Antibody Mutations at the Surface of a Bacterial 2Fe-2S Ferredoxin Domain

The target, a bacterial 2Fe-2S ferredoxin-type domain-containing protein: MTMVTFISADGENRLEVDAPAGAVLLEVAQAAGQPLEGTCEGQMACSTCHVIVDAADFDRLPRASEDEEDMLDLAAAATRTSRLACQIILSEQLDALTVRIPGEFNNMQGM

The starting antibody Fv: VH: EVQLQESGPSLVKPSQTLSLTCSVTGDSVSNYEWSWIRKFPGNKLEYMGYIDSFGDTNYHPSLKSRISITRDTSKNQYYLQLNSVTTEDTATYYCARVYSSYWGQGTSVTVSS VL: DIVLTQSPATLSVTPGDSVSLSCRASQSISYSLHWYQQKSHESPRLLIKYINMRESGIPSRFSGSGSGTDFTLSINSVETEDFGMYFCQQDFQNQSTFGGGTKLEIK

The two are predicted to dock like this:
């Protein structure tokens, strides 16, 4: 089980949920009512599932693919520890994961 | 067209506070992470710290007691303060968007009596 | 602190040569190793992130390799615009450091 912590964009709200190994973070977030859309249905065609991973946890995740990095370049407020929640699979070895929800999504269709 | 420009004094006396400004155009300082890096004589780079999109800071441990990074989103600027400077703080100071090639041109600061 | 040791300190080459620049970490830094170029009178430019991911606009003659503690920047057929300083940077566990740099200069 991984203890996933979601922190709101303003930092004022914190939600902790347990998720099993193999769970996709986007699905965990959506089930927990977090404002992540994933309009590309997890196919990495957009950046609407952008989360900011806590710096202490970031290096415990597998490296993002080149395709994920390219999509993150389009995300509003992307940082060094930004990831796409649709690309994060919770591993057996991950006991905790803290992510922060950015306040705005990059709307690629409104470009 | 993201552009960063450092400004501030080129000469500071020992024991004073070094204060630098980074003016940002093409991006909002409310987004991304914004850092200060310095290059010493002899081409050594030191990562000093950053301010993130939430306004939280992270500092190099050796500087933690005397560094402050802040921002003013209405002016689209962020700032470095380094207290109690010595001649060993003489360097070229860069502001940079973290994880990018968007760096300022650098400003040379000499700490001398 | 994680120390990055770059070697050689200076590398003198003729345009057209192929070169390799070394960066060695004092402990494993996983994949959190990046390469910057700084030409004379310019600001640093990010070349490669996460060992081998070339940034947009960076020529294909630049490539990165390595893992764990030993990393290499390769330049296949050096061009005159490539001369300058090269730095590795690590940011493992939110504590960033730079290597001492390698100067690539014309022979």
């Amino acid at each position: 089980m991984t203890m996933v912590t979601f922190i709101s964009a303003d930092g004022e709200n914190r939600l902790e949920v347990d998720a099993p190994a193999g769970a996709v973070l986007l699905e965990v977030a959506q089930a927990a009512g977090q404002p992540l859309e994933g309009t590309c249905e997890g196919q990495m065609a957009c950046s609407t599932c952008h989360v900011i991973v806590d710096a202490a946890d970031f290096d415990r995740l597998p490296r993002a693919s080149e395709d994920e990095e390219d999509m993150l370049d389009l995300a509003a407020a992307a940082t060094r520890t930004s990831r796409l929640a649709c690309q994060i699979i919770l591993s057996e070895q991950l006991d905790a994961l803290t992510v922060r929800i950015p306040g705005e999504f990059n709307n690629m269709q409104g470009m | 067209e993201v552009q960063l420009q450092e400004s501030g004094p080129s000469l500071v006396k020992p024991s004073q506070t070094l204060s630098l400004t980074c003016s940002v155009t093409g991006d909002s300082v409310s987004n991304y992470e914004w850092s200060w890096i310095r290059k010493f004589p002899g081409n050594k780079l030191e990562y000093m710290g950053y301010i993130d999109s939430f306004g939280d800071t992270n500092y190099h441990p050796s500087l933690k007691s005397r560094i402050s990074i802040t921002r003013d989103t209405s002016k689209n600027q962020y700032y470095l303060q380094l207290n109690s400077v010595t001649t060993e703080d003489t360097a070229t100071y860069y502001c940079a968007r973290v994880y990018s090639s968007y760096w300022g041109q650098g400003t040379s600061v000499t700490v001398s009596s | 602190d994680i120390v990055l040791t770059q070697s050689p300190a200076t590398l003198s080459v003729t345009p057209g040569d192929s070169v390799s620049l070394s960066c060695r970490a004092s402990q494993s830094i996983s994949y959190s190793l990046h390469w910057y170029q700084q030409k004379s009178h310019e600001s640093p430019r990010l070349l490669i992130k996460y060992i081998n991911m070339r940034e947009s606009g960076i020529p294909s003659r630049f490539s990165g390799s390595g893992s764990g503690t030993d990393f290499t920047l390769s330049i296949n057929s050096v061009e005159t615009e490539d001369f300058g300083m090269y730095f590795c940077q690590q940011d493992f566990q939110n504590q960033s450091t730079f290597g001492g740099g390698t100067k690539l200069e014309i022979k």

The heavy chain meets the target's A77–R80 loop and strand residues I52 and R100. The light chain covers the helices and connecting loop from A55 to E69, and also reaches R80. Antibody residues are marked heavy or light and numbered sequentially along each chain; unmarked residues are the target's.

Nothing here is measured: a model predicts every structure and scores every effect. Each step is compared with the parent, the best design up to that point.

(1) Heavy F54W enlarges a ring lying on I52 and R100, light D91K reverses a charge paired with R80, and light Q93R replaces a residue whose backbone bonds to D59. The variant ranks far worse, with no reliable pose. Repulsion between the lysine and R80 is one plausible cause.

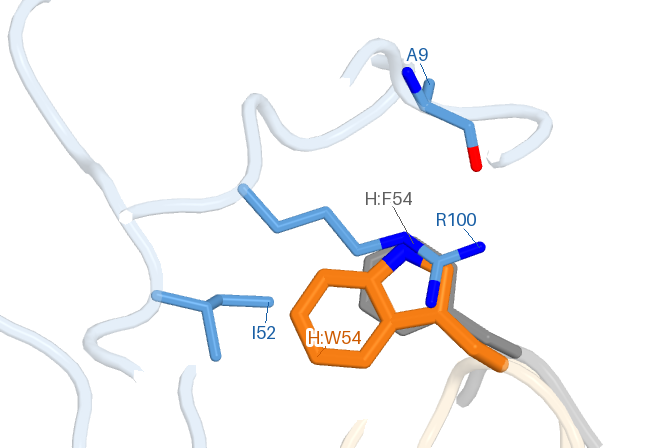
Heavy F54W near I52 and R100, overlaid on the parent's pose, with the old side chain gray, the new orange and target residues blue. Each close-up shows one of several predicted models, with close polar atoms joined by dashes; the description keeps to bonds found in a majority of the models.

(2) Heavy Y32R replaces a CDR-H1 tyrosine resting on A77 and A78. It outperforms the parent in silico and is carried forward. The arginine keeps A78 and hydrogen-bonds to the A75 backbone, while light Y31 gains a bond to the F58 backbone. A long, flexible donor probably suits an alanine-rich loop whose polar groups are all in the main chain.

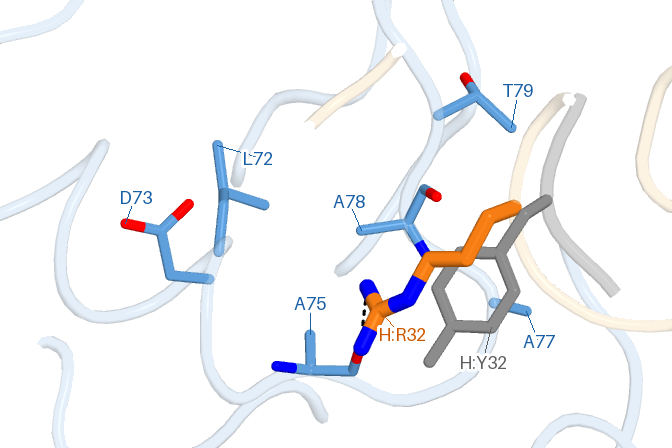
Heavy Y32R near A75, A77 and A78.

(3) Heavy R32N shortens that donor, and heavy V98N alters a residue without steady contact. Light Y50W enlarges a ring on F58 and R63, and light D91Y replaces the aspartate against R80. The combination is far inferior by the score and cannot be placed confidently, so the cause remains open.

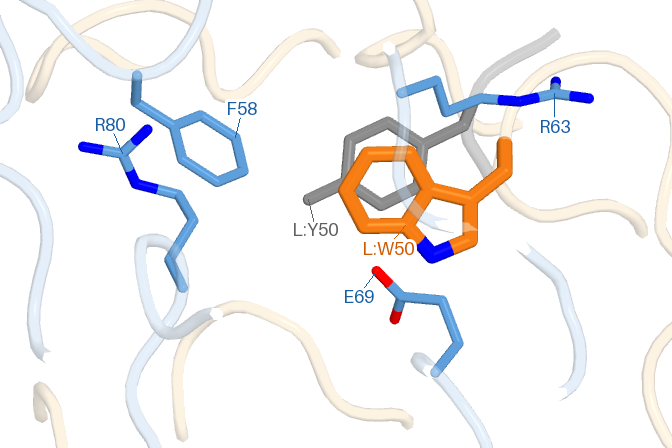
Light Y50W near F58 and R63, overlaid on the parent's pose.

(4) Light S32A removes a hydroxyl bonded to D59. It is expected to reduce affinity. The alanine makes no lasting contact, suggesting that this small donor matters beside the carboxylate.

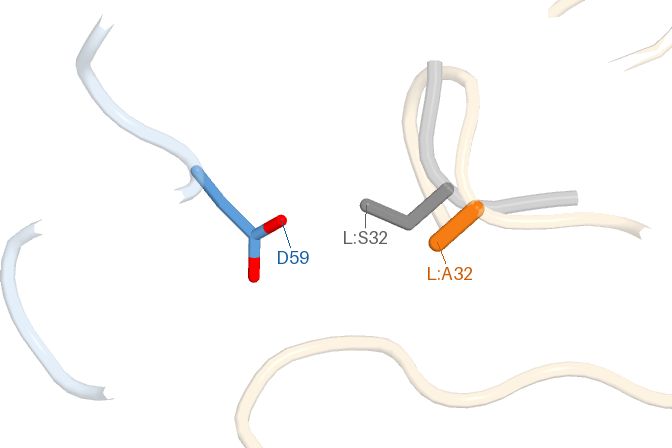
Light S32A beside D59.

(5) Heavy N31L replaces an asparagine that grazes A77. The variant ranks level with the parent, which is kept. Leucine packs on A77 and light K49 pairs with D73, perhaps offsetting the loss of heavy R32's contact with A78 and light Y31's bond to F58.

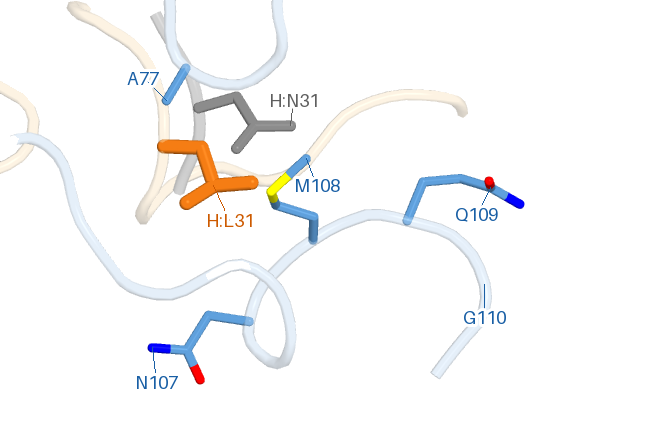
Heavy N31L near A77 and M108.

(6) Heavy S30Q and heavy Y50N alter residues without steady contacts. Heavy F54L trims the side chain on I52 and R100, and light N52D charges a hydrogen-bond partner of R63. The set is superior by the score and becomes the parent. Heavy L54 keeps both partners, heavy Q30 brushes A77, and light D52 forms a salt bridge with R63. That bridge is a plausible contributor, though no mutation is isolated.

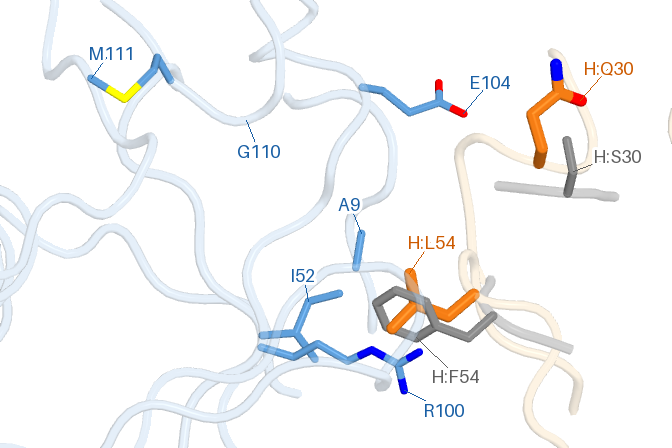
Heavy F54L and S30Q, with I52, R100 and E104.

(7) Heavy N31L returns, at a position whose backbone now bonds to A77 and A78. Heavy L54F restores the ring on I52 and R100, and light S30A alters a marginal neighbor of D59. The variant ranks far better, and all three are retained. Heavy L31 keeps the A77 bond and packs on F105 and M108; heavy F54 adds A77, P102 and F105; heavy S53 also meets F105. The gain probably comes from jointly burying this hydrophobic patch near the target's C-terminus.

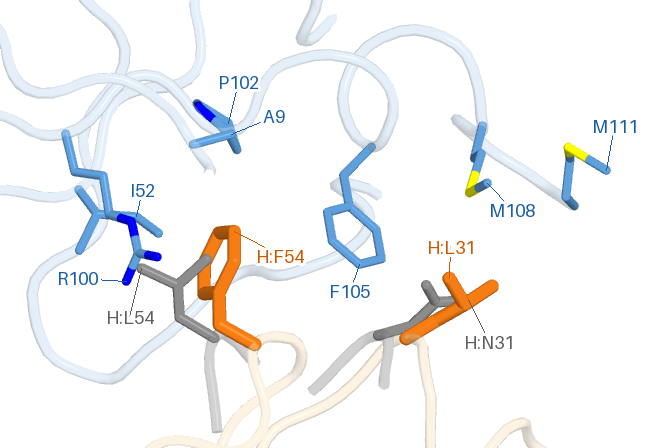
Heavy L54F and N31L, with I52, P102, F105 and M108.

(8) Heavy F54S removes that ring, heavy D56Q neutralizes R100's salt-bridge partner, heavy Y99D replaces a tyrosine on R80, and light A30L enlarges a residue skimming D59. The design underperforms badly in silico and has no dependable pose. Losing both packing and charge around R100 may explain it.

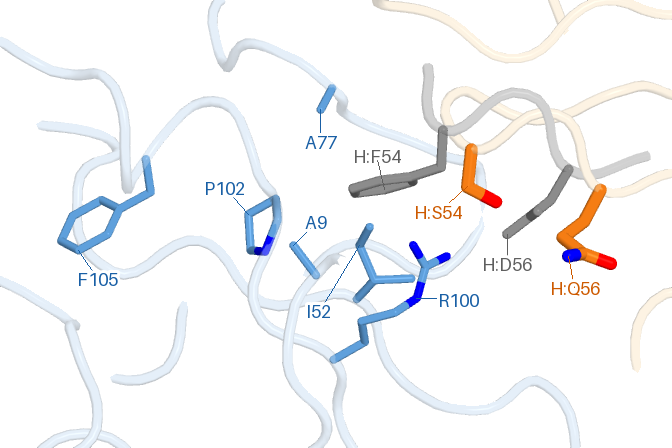
Heavy F54S and D56Q near I52, R100 and F105.

(9) Light A30L, beside D59, is joined by light Y31N, removing a ring on P62 and R63 that bonds to the F58 and L61 backbone, and light D52Y, removing R63's charged partner. A large drop in affinity is predicted. The leucine packs on D59, but the asparagine hardly reaches R63, the new tyrosine finds no steady partner, and light Y50 loses its R63 bond. Several holds on R63 failing together is the likely cause.

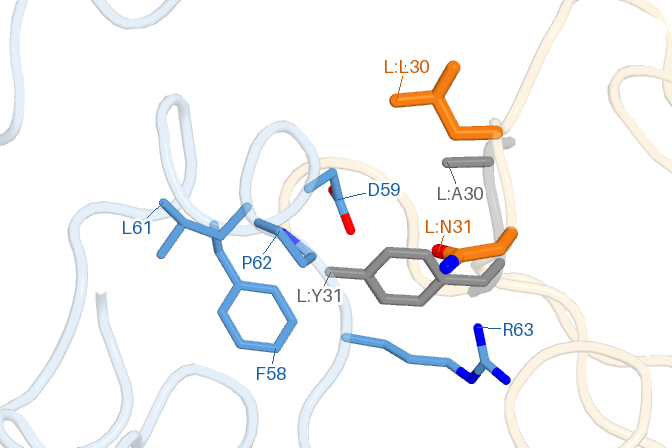
Light Y31N and A30L, with D59, P62 and R63.

(10) Heavy L31I reshapes the side chain on F105 and M108, and heavy E33T shortens one that packs on T79 and bonds to the R80 backbone. Light A30S restores serine near D59, and light Y50N removes a ring on F58, R63 and E69. The result ranks worse. Isoleucine meets A76 and F105 but misses M108, while threonine loses the R80 bond. New bonds to R80 from light N50 and to E69 from heavy Y99 apparently do not compensate.

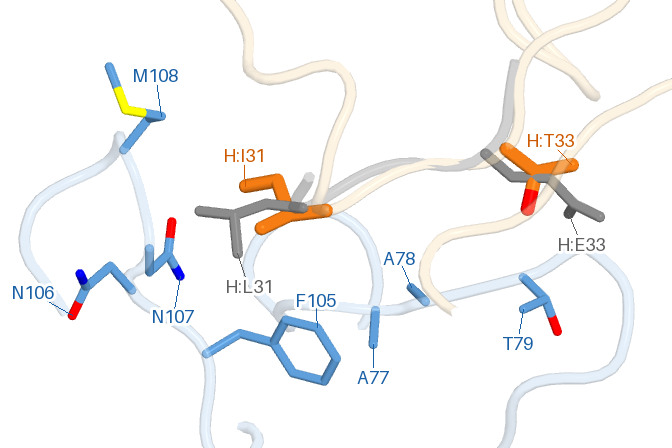
Heavy L31I and E33T, with T79, F105 and M108.

(11) Heavy R32L removes a donor now bonded to the D73 and A75 backbone. Light Y31Q replaces the ring on P62 and R63, light K49H alters E69's salt-bridge partner, and light I51Q changes a faint contact with R63. The variant is far inferior by the score, and its pose is unresolved. Lost polar anchors could be responsible, since leucine cannot supply arginine's bonds.

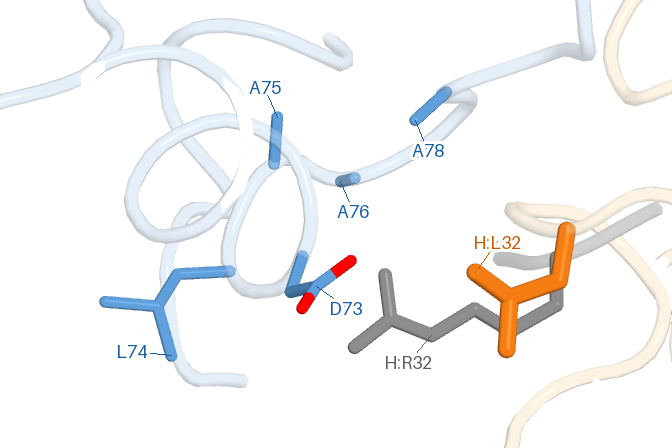
Heavy R32L near D73 and A75, overlaid on the parent's pose.

(12) Light Y31S and light Y50D remove both rings flanking R63, and light N94H replaces a residue on A55. The variant performs comparably in silico, and the parent stays. Serine scarcely contacts R63, but aspartate keeps the backbone bond to it and pairs with R80, despite lying near the like-charged E69. Histidine packs on R80 and T81, and heavy Y99 bonds to E69. These gains seem to balance the lost packing, so neither tyrosine is indispensable.

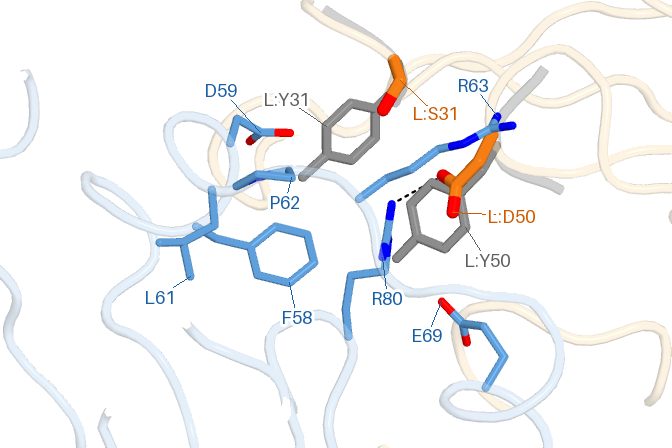
Light Y50D and Y31S, with R63, E69 and R80.

(13) Heavy R32Y reverts the donor to D73 and A75, heavy S53Y enlarges a residue on A77 and F105, and heavy F54Y adds a hydroxyl at the hydrophobic patch. Light M53I replaces a methionine on R63, E66 and E69. The design ranks far worse and docks without confidence. Step 2 implicates the reversion, and crowding near F105 may add to it.

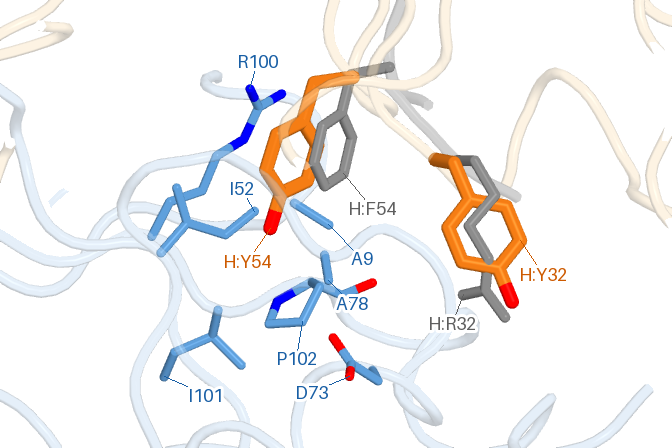
Heavy F54Y and R32Y near I52, D73 and R100, overlaid on the parent's pose.

(14) Heavy L31N alone replaces the leucine on F105 and M108. It underperforms in silico. The backbone bond to A77 survives, but both hydrophobic contacts vanish and heavy F54 leaves A77. Leucine thus contributes in this parent; its neutrality in step 5 suggests that it helps only when it reaches the patch.

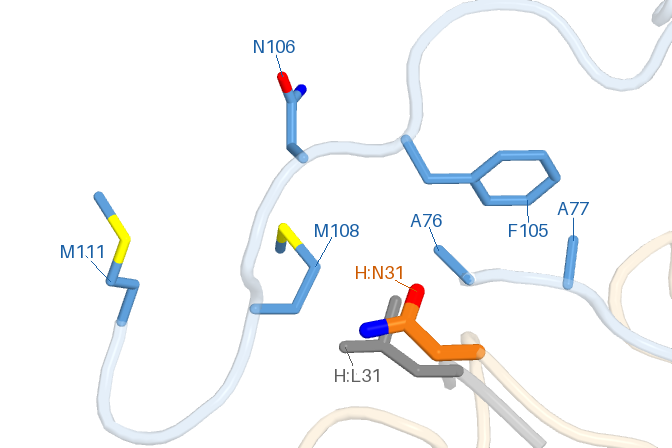
Heavy L31N near A77, F105 and M108.

(15) Heavy L31F puts a ring in place of the same leucine. It is expected to reduce affinity sharply. Phenylalanine packs on A77 and F105 but loses M108 and the A77 backbone bond, while heavy S53 loses its packing and heavy R32 its D73 bond. The bulk probably displaces its neighbors, so hydrophobicity alone seems insufficient.

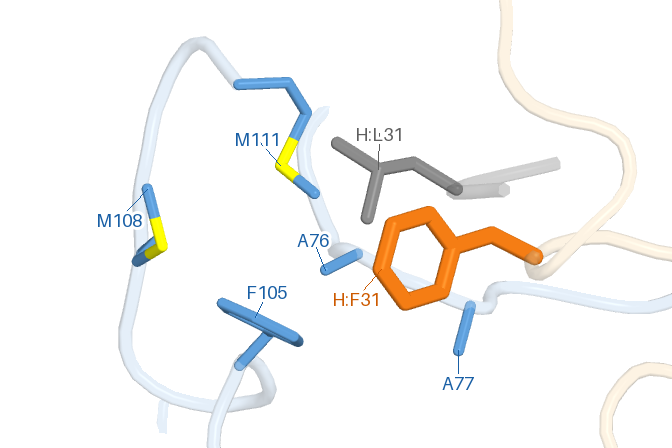
Heavy L31F near A77, F105 and M108.

(16) Heavy Q30W and heavy D52H alter residues just touching F105 and T79, respectively. Heavy F54T removes the ring spanning I52 to F105, and light Y50G the one on F58, R63 and E69. The variant is far inferior by the score, with no trustworthy pose. Stripping packing from both chains is a possible reason, though the four effects cannot be separated.

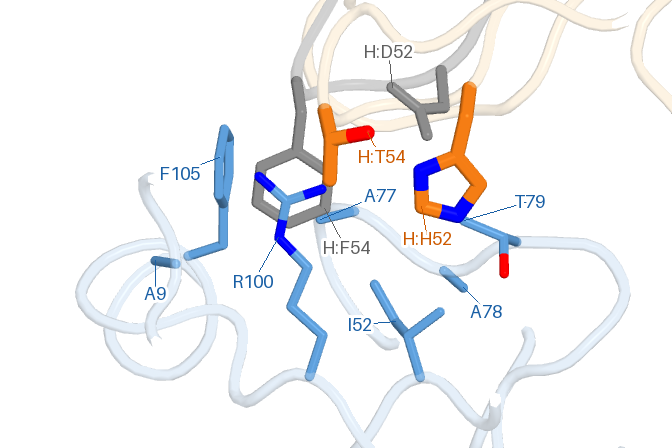
Heavy F54T and D52H near I52, T79 and F105, overlaid on the parent's pose.

The best design is that of step 7, which ranks far better than the start and has a confidently predicted interface. It carries heavy S30Q, N31L, Y32R and Y50N, and light S30A and N52D.

Its sequence: VH: EVQLQESGPSLVKPSQTLSLTCSVTGDSVQLREWSWIRKFPGNKLEYMGNIDSFGDTNYHPSLKSRISITRDTSKNQYYLQLNSVTTEDTATYYCARVYSSYWGQGTSVTVSS VL: DIVLTQSPATLSVTPGDSVSLSCRASQSIAYSLHWYQQKSHESPRLLIKYIDMRESGIPSRFSGSGSGTDFTLSINSVETEDFGMYFCQQDFQNQSTFGGGTKLEIK

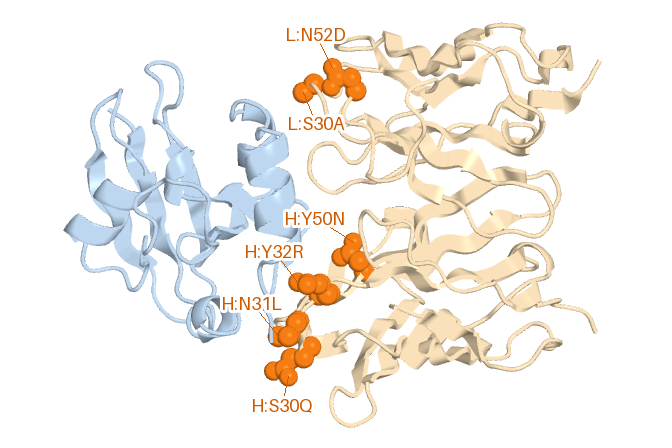
The final complex, with the target pale blue, the antibody pale orange and side chains that differ from the start as orange spheres.

The predictions favor a binder that covers the target's hydrophobic patch with well-fitted side chains: leucine at heavy 31 on F105 and M108, and phenylalanine at heavy 54 across I52, R100, P102 and F105. They also favor donors, with arginine at heavy 32 for the D73 and A75 backbone and serine at light 32 for D59. Complementary charges complete the modelled interface, although none is tested alone: heavy D56 with R100, light D52 with R63, light D91 with R80 and light K49 with E69. The tyrosines at light 31 and 50 appear replaceable when other contacts compensate.

Single mutations argue against asparagine or phenylalanine at heavy 31, tyrosine at heavy 32 and alanine at light 32. Combined mutations argue, less certainly, against small polar or larger aromatic residues at heavy 54, and against breaking the salt bridges.